# Antibody substitutions against a YlxR domain-containing protein

The target is a bacterial YlxR domain-containing protein: MKAKRIPERFCLGCQESRPKKDLLRIVRSPEGEFSVDVTGKKAGRGAYICRSMACLERARKSRALERSFKSPIAPVVYDMLANELKGLEG

The starting antibody Fv, numbered sequentially along each chain: VH: EVQLVESGAEVKKPGSSVKVSCKASGDSFAYDDYSWVRQAPGQGLEWMGGIIPIIDTANYAQKFQGRVTITADESTSTAYMELSSLRSEDTAVYYCARDDLEVDIDDGAMYVIGVWGQGTTVTVSS VL: QSALTQPASVSGSLGQSVTISCTGSSSDTKFGKFVSWYQQHPGKAPNLMIYDENRISGVSNRFSGSKSGNTASLTISGLQAEDEADYYCSSRGKNGGIVFGGGTKLTVL

Modelled complex:
């Protein structure tokens, strides 16, 4: 088996490639709704950040989600990410 | 479809400045990142700097720091690059380009330039 | 500061395959990722061909990108006269900007 075939994604916060399992996924559904995808199975276009508040804050300050999705991102999406990083409900 | 249209060719004297415009079609200007890349005759591509309009932040290559200013005007969907203290070595084609941040790509690129302007020839001669 | 190293030129005959390498230092580029390839014909703006290992829509499957260690490669199979052009690799520099390789002139014999 080859470990280098573990799926990796770009973190919008630190701009480093990380194993997909170490990242938090934000997905825009086919209907255009944004949500946090904790299972990795939600349909739609995804973007990723490391599971750290530092990377979330970097992505927020750089407006990386808006730039990646080419659309406004409601503050509630950032709140959902922060709540997931705390490991509990929002 | 997004297109980038640059201003026309310029002939400049040493010591002067040039400002090249880059108008973007479409409705995503504020969310797009832009870069300026130049190419001297017979030479390779050289990144000069870029701008992230949504946060009004520009970043410059060290070689051009202090001589280049990159700005964006969201109301006209236009990016600008101004290069001062021109000298003959600045004779080149100046491209504006749209940077894309790719998401959800297996091992994908961080920055990818998918759309280029037609290039603006700047000639610096006495 | 950072550099991506490409051979200055490569050549191949019609129908052959060629490979163009692009090598970065670990201090200037990240291991095995985020290298893009551009084709430039004389007098034209560059065209994005490959991002990482993925072809852009409309690019012939004769073009393929690969990476191993700190080296990315562009392979062009079944060479055609129209493939004669300059090829640039590109990646992110340590200062957050875009870095281009020096370019490779492909001559089709």
């Amino acid at each position: 088996m080859k470990a280098k075939r573990i799926p990796e994604r770009f973190c919008l916060g630190c701009q480093e490639s990380r194993p997909k399992k170490d990242l938090l996924r934000i997905v825009r559904s086919p209907e255009g709704e944004f949500s946090v995808d904790v299972t990795g199975k939600k349909a739609g276009r995804g973007a990723y950040i490391c599971r750290s508040m530092a990377c979330l804050e970097r992505a927020r300050k750089s407006r990386a989600l808006e730039r990646s999705f080419k659309s406004p991102i409601a503050p509630v999406v950032y709140d959902m990410l922060a709540n997931e990083l705390k490991g509990l409900e929002g | 479809e997004v297109q980038l249209v640059e201003s026309g060719a310029e002939v400049k004297k040493p010591g002067s400045s040039v400002k090249v415009s880059c108008k973007a079609s479409g409705d995503s200007f504020a969310y797009d990142d832009y870069s300026w890349v130049r190419q001297a005759p017979g030479q390779g591509l050289e990144w000069m700097g870029g701008i992230i309009p949504i946060i009004d932040t520009a970043n410059y290559a060290q070689k051009f720091q202090g001589r280049v200013t990159i700005t964006a005007d969201e109301s006209t969907s236009t990016a600008y690059m101004e290069l001062s203290s021109l000298r003959s070595e600045d004779t080149a084609v100046y491209y504006c380009a749209r940077d894309d941040l790719e998401v959800d790509i297996d091992d994908g690129a961080m920055y990818v330039i998918g759309v280029w302007g037609q290039g603006t020839t700047v000639t610096v001669s006495s | 500061q950072s550099a991506l190293t490409q051979p200055a030129s490569v050549s191949g005959s019609l129908g052959q395959s060629v490979t163009i390498s692009c090598t970065g230092s670990s201090s200037d580029t990240k291991f095995g990722k985020f290298v893009s390839w551009y084709q430039q014909h004389p007098g034209k703006a560059p065209n994005l061909m490959i991002y990482d290992e993925n072809r852009i829509s409309g690019v012939s499957n004769r073009f393929s990108g690969s990476k191993s260690g700190n080296t990315a490669s562009l392979t062009i199979s079944g060479l055609q006269a129209e493939d004669e052009a300059d090829y640039y690799c590109s990646s992110r520099g340590k200062n957050g900007g875009i870095v281009f390789g020096g370019g490779t002139k492909l001559t089709v014999l």

Nothing here is measured in an assay; all structures and effects on binding are computed predictions.

## The target's strands and the CDR-H3 loop

What happens with heavy-chain G108Y + light-chain F34R?

Heavy-chain Gly108 starts with no lasting contact, while light-chain Phe34 rests against target Phe10. Predicted binding is improved, and this variant becomes the baseline. In a shifted pose, Arg34 forms a salt bridge with target Glu8, and Tyr108 grazes target Glu8 and Arg9. Heavy-chain Asp107 gains a hydrogen bond to target Tyr48, while target Lys70 loses both its salt bridge to heavy-chain Asp100 and its like-charged neighbour, heavy-chain Arg98. Better charge matching may contribute, but neither substitution can be credited alone.

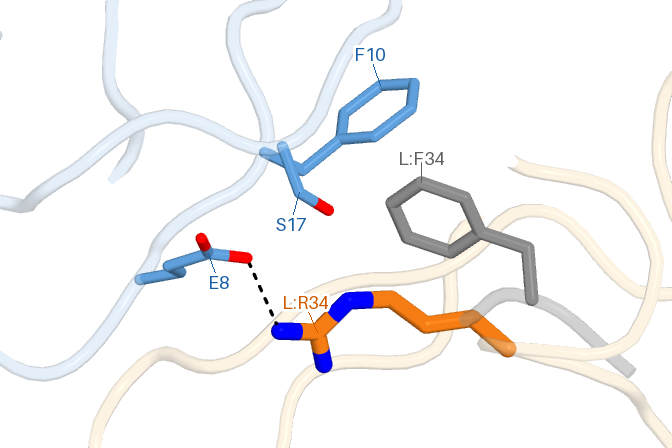
Light-chain F34R, with the old side chain gray, the new one orange, and target Glu8, Phe10 and Ser17 blue. Each close-up shows one of several predicted models, with close polar atoms joined by dashes; the discussion ignores those that don't recur across predictions.

How does heavy-chain I105D fare?

Ile105 has no stable partner on the target. The variant ranks higher and is carried forward. Asp105 has no partner either, although heavy-chain Asp100 regains its salt bridge to target Lys70. An acid may suit this arginine-rich surface better than an unused hydrophobic group, but direct contacts do not explain the gain.

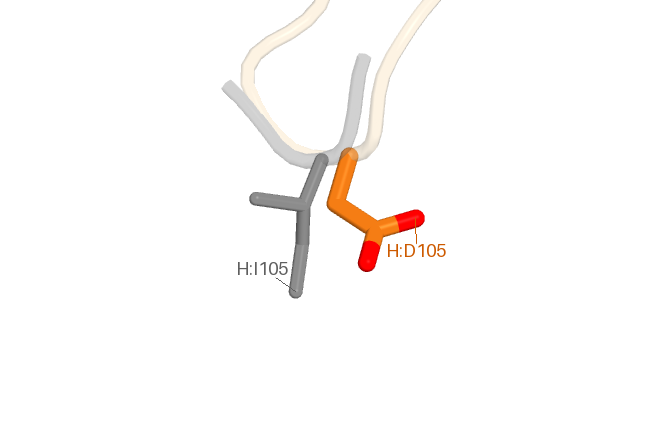
Heavy-chain I105D, with no target residue near enough to draw.

What follows from heavy-chain D32E + D107N + A109E?

Asp32 pairs with target Lys70, and Ala109 brushes target Phe10. Asp107 forms a salt bridge with target Arg25, hydrogen-bonds to the target's Gly46 backbone, and lies against that glycine and Tyr48. Predicted binding is greatly reduced, so the baseline stays. The variant cannot be placed reliably, leaving its contacts unknown. Disturbing both acidic sites at once is a possible cause.

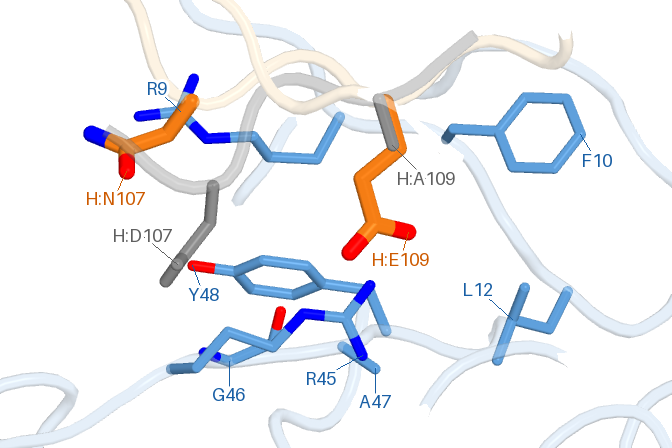
Heavy-chain D107N + A109E, overlaid on the earlier pose near target Arg9, Phe10, Gly46 and Tyr48.

## Heavy-chain CDR-H1 and CDR-H3, with light-chain CDR-L1

What does heavy-chain Y31V do?

Tyr31 lies across target Glu66, Lys70, Ser71 and Pro72, with a backbone hydrogen bond to that lysine. The variant ranks far lower and is dropped. No dependable binding arrangement emerges. A short, branched valine probably cannot cover the surface that the aromatic ring spans.

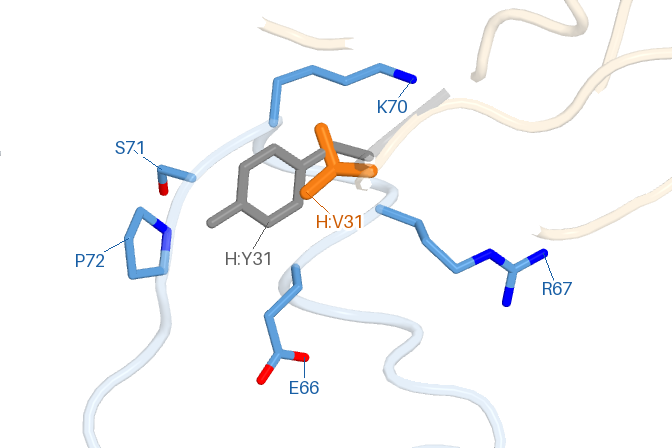
Heavy-chain Y31V, overlaid on the earlier pose beside target Glu66, Arg67, Lys70, Ser71 and Pro72.

Where does heavy-chain D107N + A109P + Y111F rank?

Asp107 engages target Arg25, Gly46 and Tyr48, while Tyr111 and, lightly, Ala109 meet target Phe10. The modelled interaction gets much weaker, and the baseline holds. The antibody repositions: Asn107 only skims target Glu8, and Pro109 and Phe111 make no lasting contact. Proline may restrict the loop's shape just as its charge is reduced, though the effects cannot be separated.

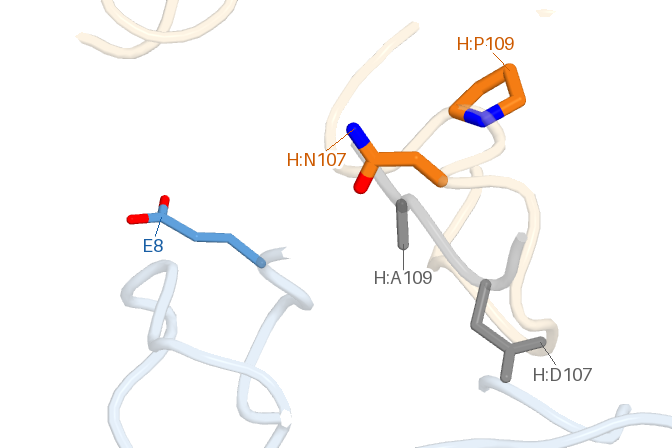
Heavy-chain D107N + A109P near target Glu8, with the earlier antibody overlaid on the new pose.

What about heavy-chain D107Y alone?

Asp107 sits against target Gly46 and Tyr48, paired with target Arg25. This substitution is predicted to impair binding severely and is not kept. Tyr107 lies against target Arg9 instead, and heavy-chain Val103 leaves target Arg45. The ring is probably too bulky for the aspartate's site, and it cannot replace the salt bridge.

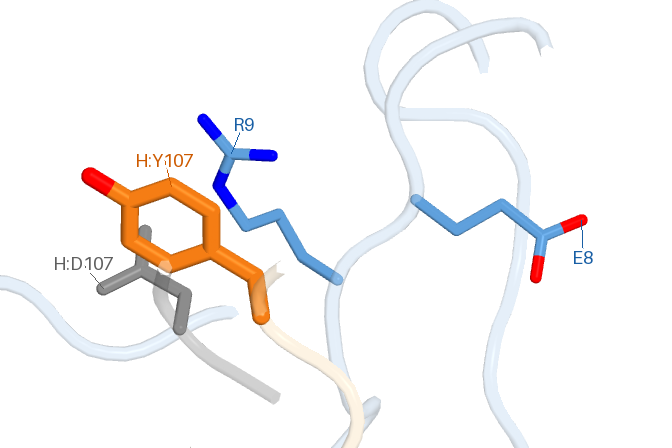
Heavy-chain D107Y near target Glu8 and Arg9, with the earlier antibody overlaid on the new pose.

How does heavy-chain Y31L + V103Q + light-chain R34D compare?

Heavy-chain Tyr31 covers target Glu66 and Lys70 through Pro72, heavy-chain Val103 touches target Arg45, and light-chain Arg34 hydrogen-bonds to target Ser17. The variant is predicted to bind worse and is set aside. Leu31 misses target Pro72, and Asp34 hardly reaches target Ser17. Gln103 keeps the valine's contact and adds a hydrogen bond to the target's Gly46 backbone. That addition seems too little to offset the losses, which include the salt bridge from light-chain Lys30 to target Glu16.

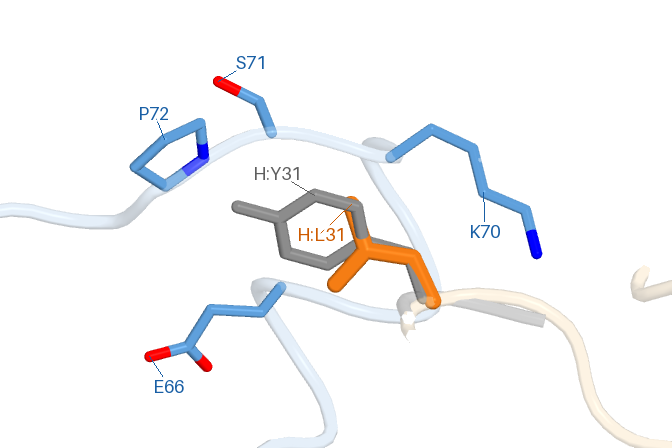
Heavy-chain Y31L beside target Glu66, Lys70, Ser71 and Pro72.

What is the effect of heavy-chain D33Q + Y111I?

Asp33 forms a salt bridge with target Arg67, and Tyr111 leans on target Phe10. Predicted binding is sharply reduced, leaving the baseline in place. Gln33 only grazes the arginine, Ile111 loses the phenylalanine, and nearby contacts rearrange. Giving up a charge pair and aromatic packing together probably accounts for the drop.

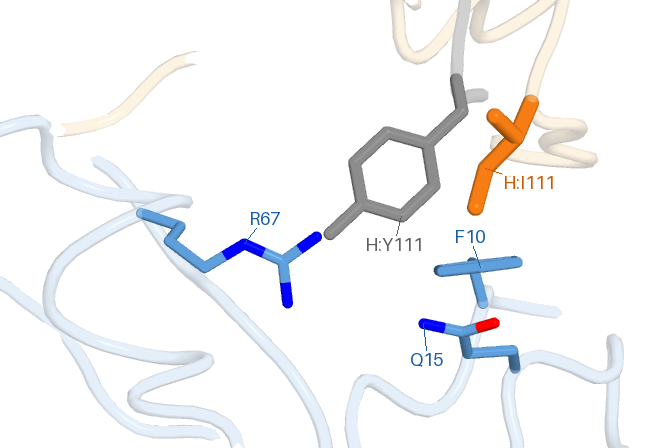
Heavy-chain Y111I with target Phe10, Gln15 and Arg67.

What comes of heavy-chain D107G + light-chain K30R?

Heavy-chain Asp107 holds target Arg25, Gly46 and Tyr48, and light-chain Lys30 pairs with target Glu16. Predicted binding is essentially unchanged, and the baseline is retained. Gly107 lightly touches target Glu8, Arg9 and Phe10, while Arg30 has no stable partner. New packing may compensate: heavy-chain Ile54, Tyr108 and Ala109 settle against target Glu66, Glu8 and Phe10, respectively. Asp107 is therefore replaceable in this combination, perhaps because glycine lets the loop adjust.

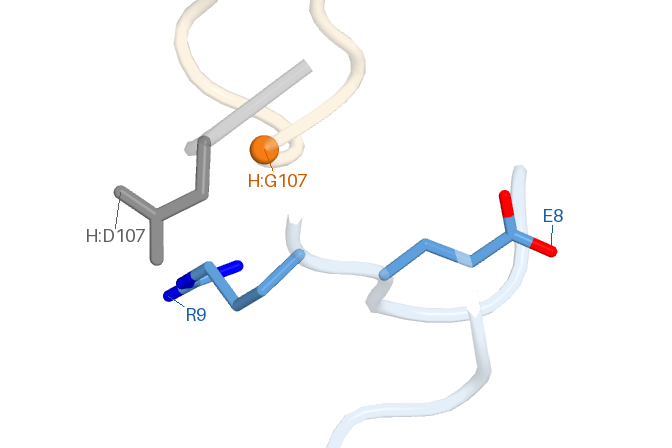
Heavy-chain D107G near target Glu8 and Arg9, with the earlier antibody overlaid on the new pose.

How does the interface respond to heavy-chain D33R + L101I + Y111F?

Asp33 pairs with target Arg67, while Leu101 and Tyr111 both contact target Phe10. The variant ranks lower and is discarded. In an altered pose, Arg33 brushes target Gln15, Ile101 moves to target Arg67, Ser68 and Lys70, and Phe111 meets target Phe10 and Gln15. Heavy-chain Tyr31 slides over to target Ser62 and Arg63. Repulsion between the new arginine and target Arg67 may drive this rearrangement.

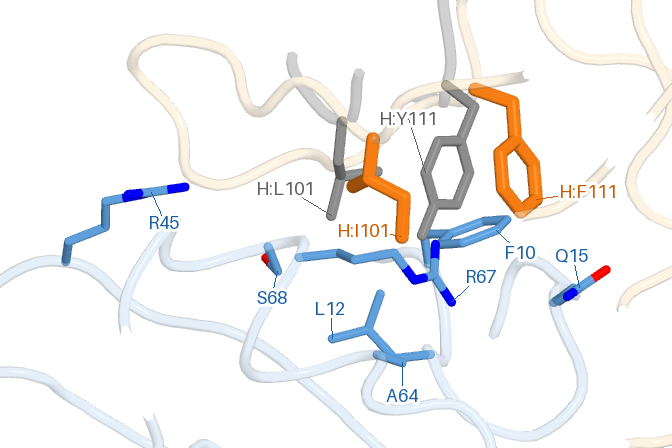
Heavy-chain L101I + Y111F among target residues including Phe10, Gln15, Arg67 and Ser68.

What does heavy-chain D32E do by itself?

Asp32 makes a salt bridge with target Lys70. The modelled interaction gets weaker, so aspartate stays. Glu32 keeps the bridge and presses against the lysine, which loses its backbone hydrogen bond with heavy-chain Tyr31 and its pairing with heavy-chain Asp100. Since the charge is the same, the extra side-chain length probably disturbs the local fit.

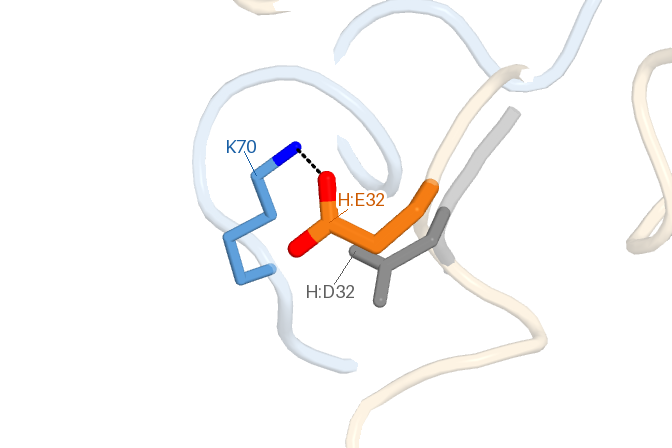
Heavy-chain D32E beside target Lys70.

Where does heavy-chain Y31F + A109I + light-chain R34S land?

Heavy-chain Tyr31 covers the patch around target Lys70, heavy-chain Ala109 skims target Phe10, and light-chain Arg34 hydrogen-bonds to target Ser17. The combination is predicted to impair binding and is not adopted. As the pose moves, Phe31 keeps the packing without the backbone hydrogen bond, Ile109 rests on target Phe10 and Ala47, and Ser34 loses contact. Light-chain Lys30 also parts from target Glu16. Added hydrophobic contact apparently fails to repay the polar losses.

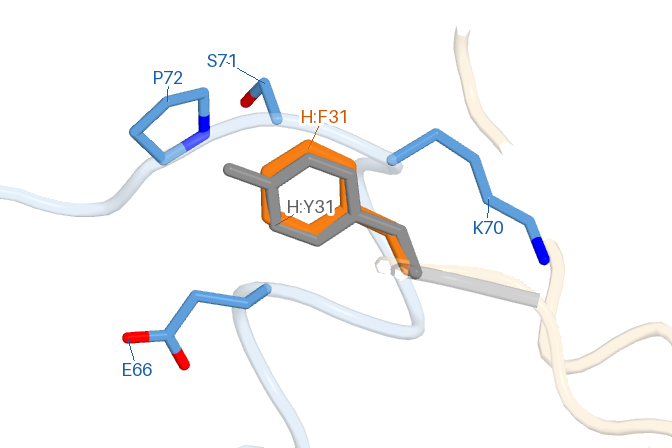
Heavy-chain Y31F with target Glu66, Lys70, Ser71 and Pro72.

## The target's helical face and the surrounding antibody loops

What results from heavy-chain I54L + light-chain G96N?

Heavy-chain Ile54 lies along target Arg63 and Arg67, while light-chain Gly96 has no regular contact. This variant is predicted to bind better and becomes the baseline. Leu54 keeps the same neighbours, and Asn96 hydrogen-bonds to target Gln15, although heavy-chain Asp100 loses its bridge to target Lys70. The new bond, a better leucine fit, or both could be responsible.

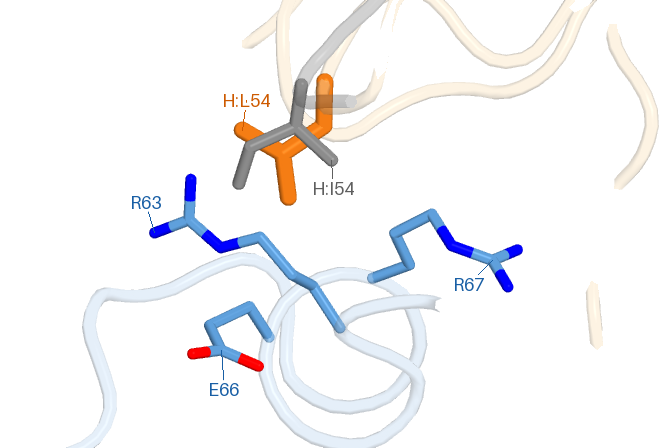
Heavy-chain I54L beside target Arg63, Glu66 and Arg67.

How does heavy-chain D107N + Y111F perform?

Asp107 still engages target Arg25, Gly46 and Tyr48, and Tyr111 contacts target Phe10. Predicted binding is reduced, and neither substitution is kept. Phe111 preserves the aromatic contact, but Asn107 retains only the hydrogen bond to the target's Gly46 backbone. The lost salt bridge and packing are the likelier cause, though the missing tyrosine hydroxyl could also matter.

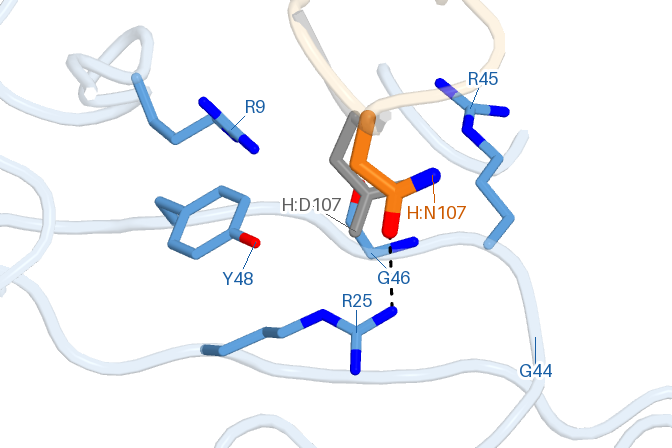
Heavy-chain D107N among target residues including Arg25, Gly46 and Tyr48.

What happens with heavy-chain A30I + D100G + light-chain F31Y?

None of the original residues touches the target consistently in this baseline. The modelled interaction gets stronger, and all three substitutions are carried forward. Their replacements make no lasting contact either. Heavy-chain Leu54 now reaches target Glu66, while heavy-chain Tyr31 loses its backbone hydrogen bond to target Lys70. An indirect effect on loop shape is possible, but the contacts leave the gain unexplained.

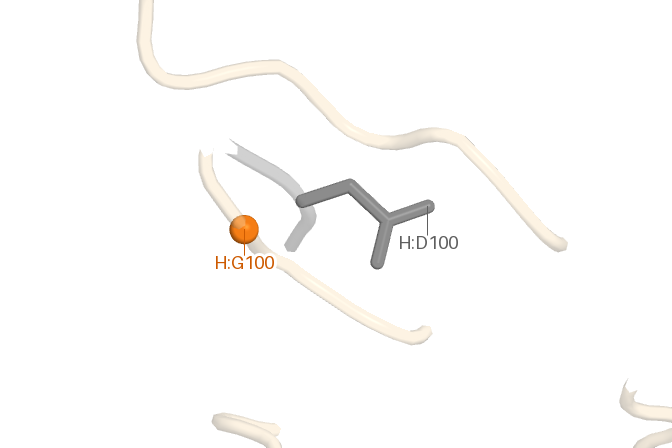
Heavy-chain D100G, with no target residue close enough to show.

How does heavy-chain D33Q + D106A fare?

Asp33 pairs with target Arg67, and Asp106 makes a backbone hydrogen bond to target Arg9. The variant ranks lower, so the baseline stands. Ala106 preserves the backbone bond, whereas Gln33 scarcely meets target Arg67. Heavy-chain Tyr31 and Tyr111 pick up contacts with that arginine, apparently without making up for the salt bridge. The charge removed at position 106 may also contribute.

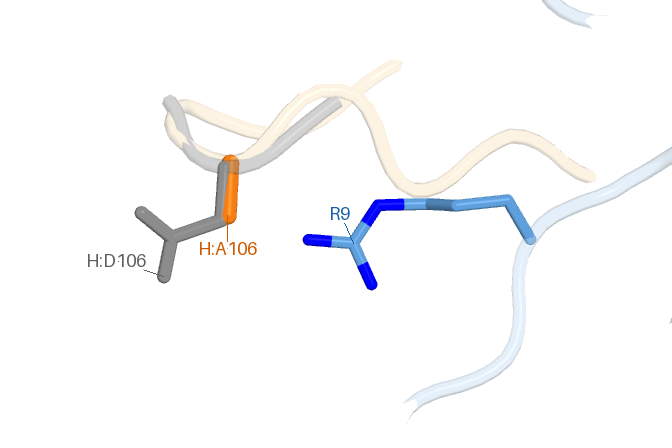
Heavy-chain D106A beside target Arg9.

## The whole interface

The best design ranks far higher than the start and carries heavy-chain A30I + I54L + D100G + I105D + G108Y and light-chain F31Y + F34R + G96N.

Its sequence: VH: EVQLVESGAEVKKPGSSVKVSCKASGDSFIYDDYSWVRQAPGQGLEWMGGIIPLIDTANYAQKFQGRVTITADESTSTAYMELSSLRSEDTAVYYCARDGLEVDDDDYAMYVIGVWGQGTTVTVSS VL: QSALTQPASVSGSLGQSVTISCTGSSSDTKYGKRVSWYQQHPGKAPNLMIYDENRISGVSNRFSGSKSGNTASLTISGLQAEDEADYYCSSRGKNNGIVFGGGTKLTVL

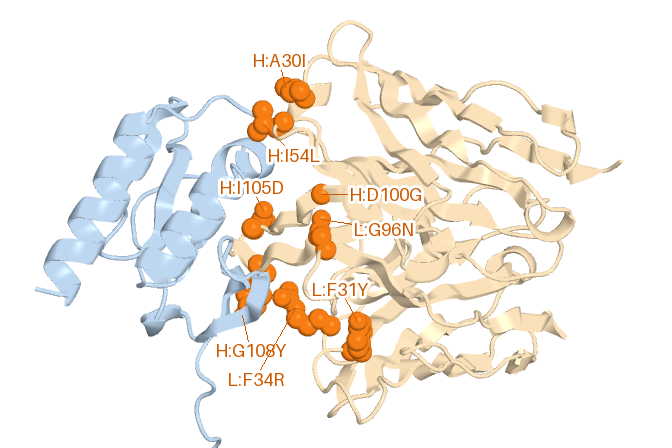
The final complex, with the target pale blue, the antibody pale orange, and side chains that differ from the start as orange spheres.

The predictions favor short acidic side chains facing the target's basic residues: heavy-chain Asp32, Asp33 and Asp107 opposite target Lys70, Arg67 and Arg25, respectively. They also favor aromatic packing, with heavy-chain Tyr31 across target Glu66 and Lys70 through Pro72, and heavy-chain Tyr111 joining Leu101 on target Phe10.

Aliphatic residues at heavy-chain positions 52, 54 and 55 cover the region around target Arg63 and Arg67. Heavy-chain Val103 meets target Arg45, and heavy-chain Asp106 and Tyr108 meet target Arg9. Light-chain Lys30 and Arg34 supply basic, hydrogen-bonding side chains for target Glu16 and Ser17. Positions without direct contact can also improve predicted binding.

In the heavy chain, the predictions argue against valine at 31, a longer acid at 32 and a bulky ring at 107. With less certainty, because those substitutions come in combinations, they also disfavor removing the acid at 33, placing asparagine at 107, losing the ring at 111, or trading light-chain Arg34 for aspartate or serine.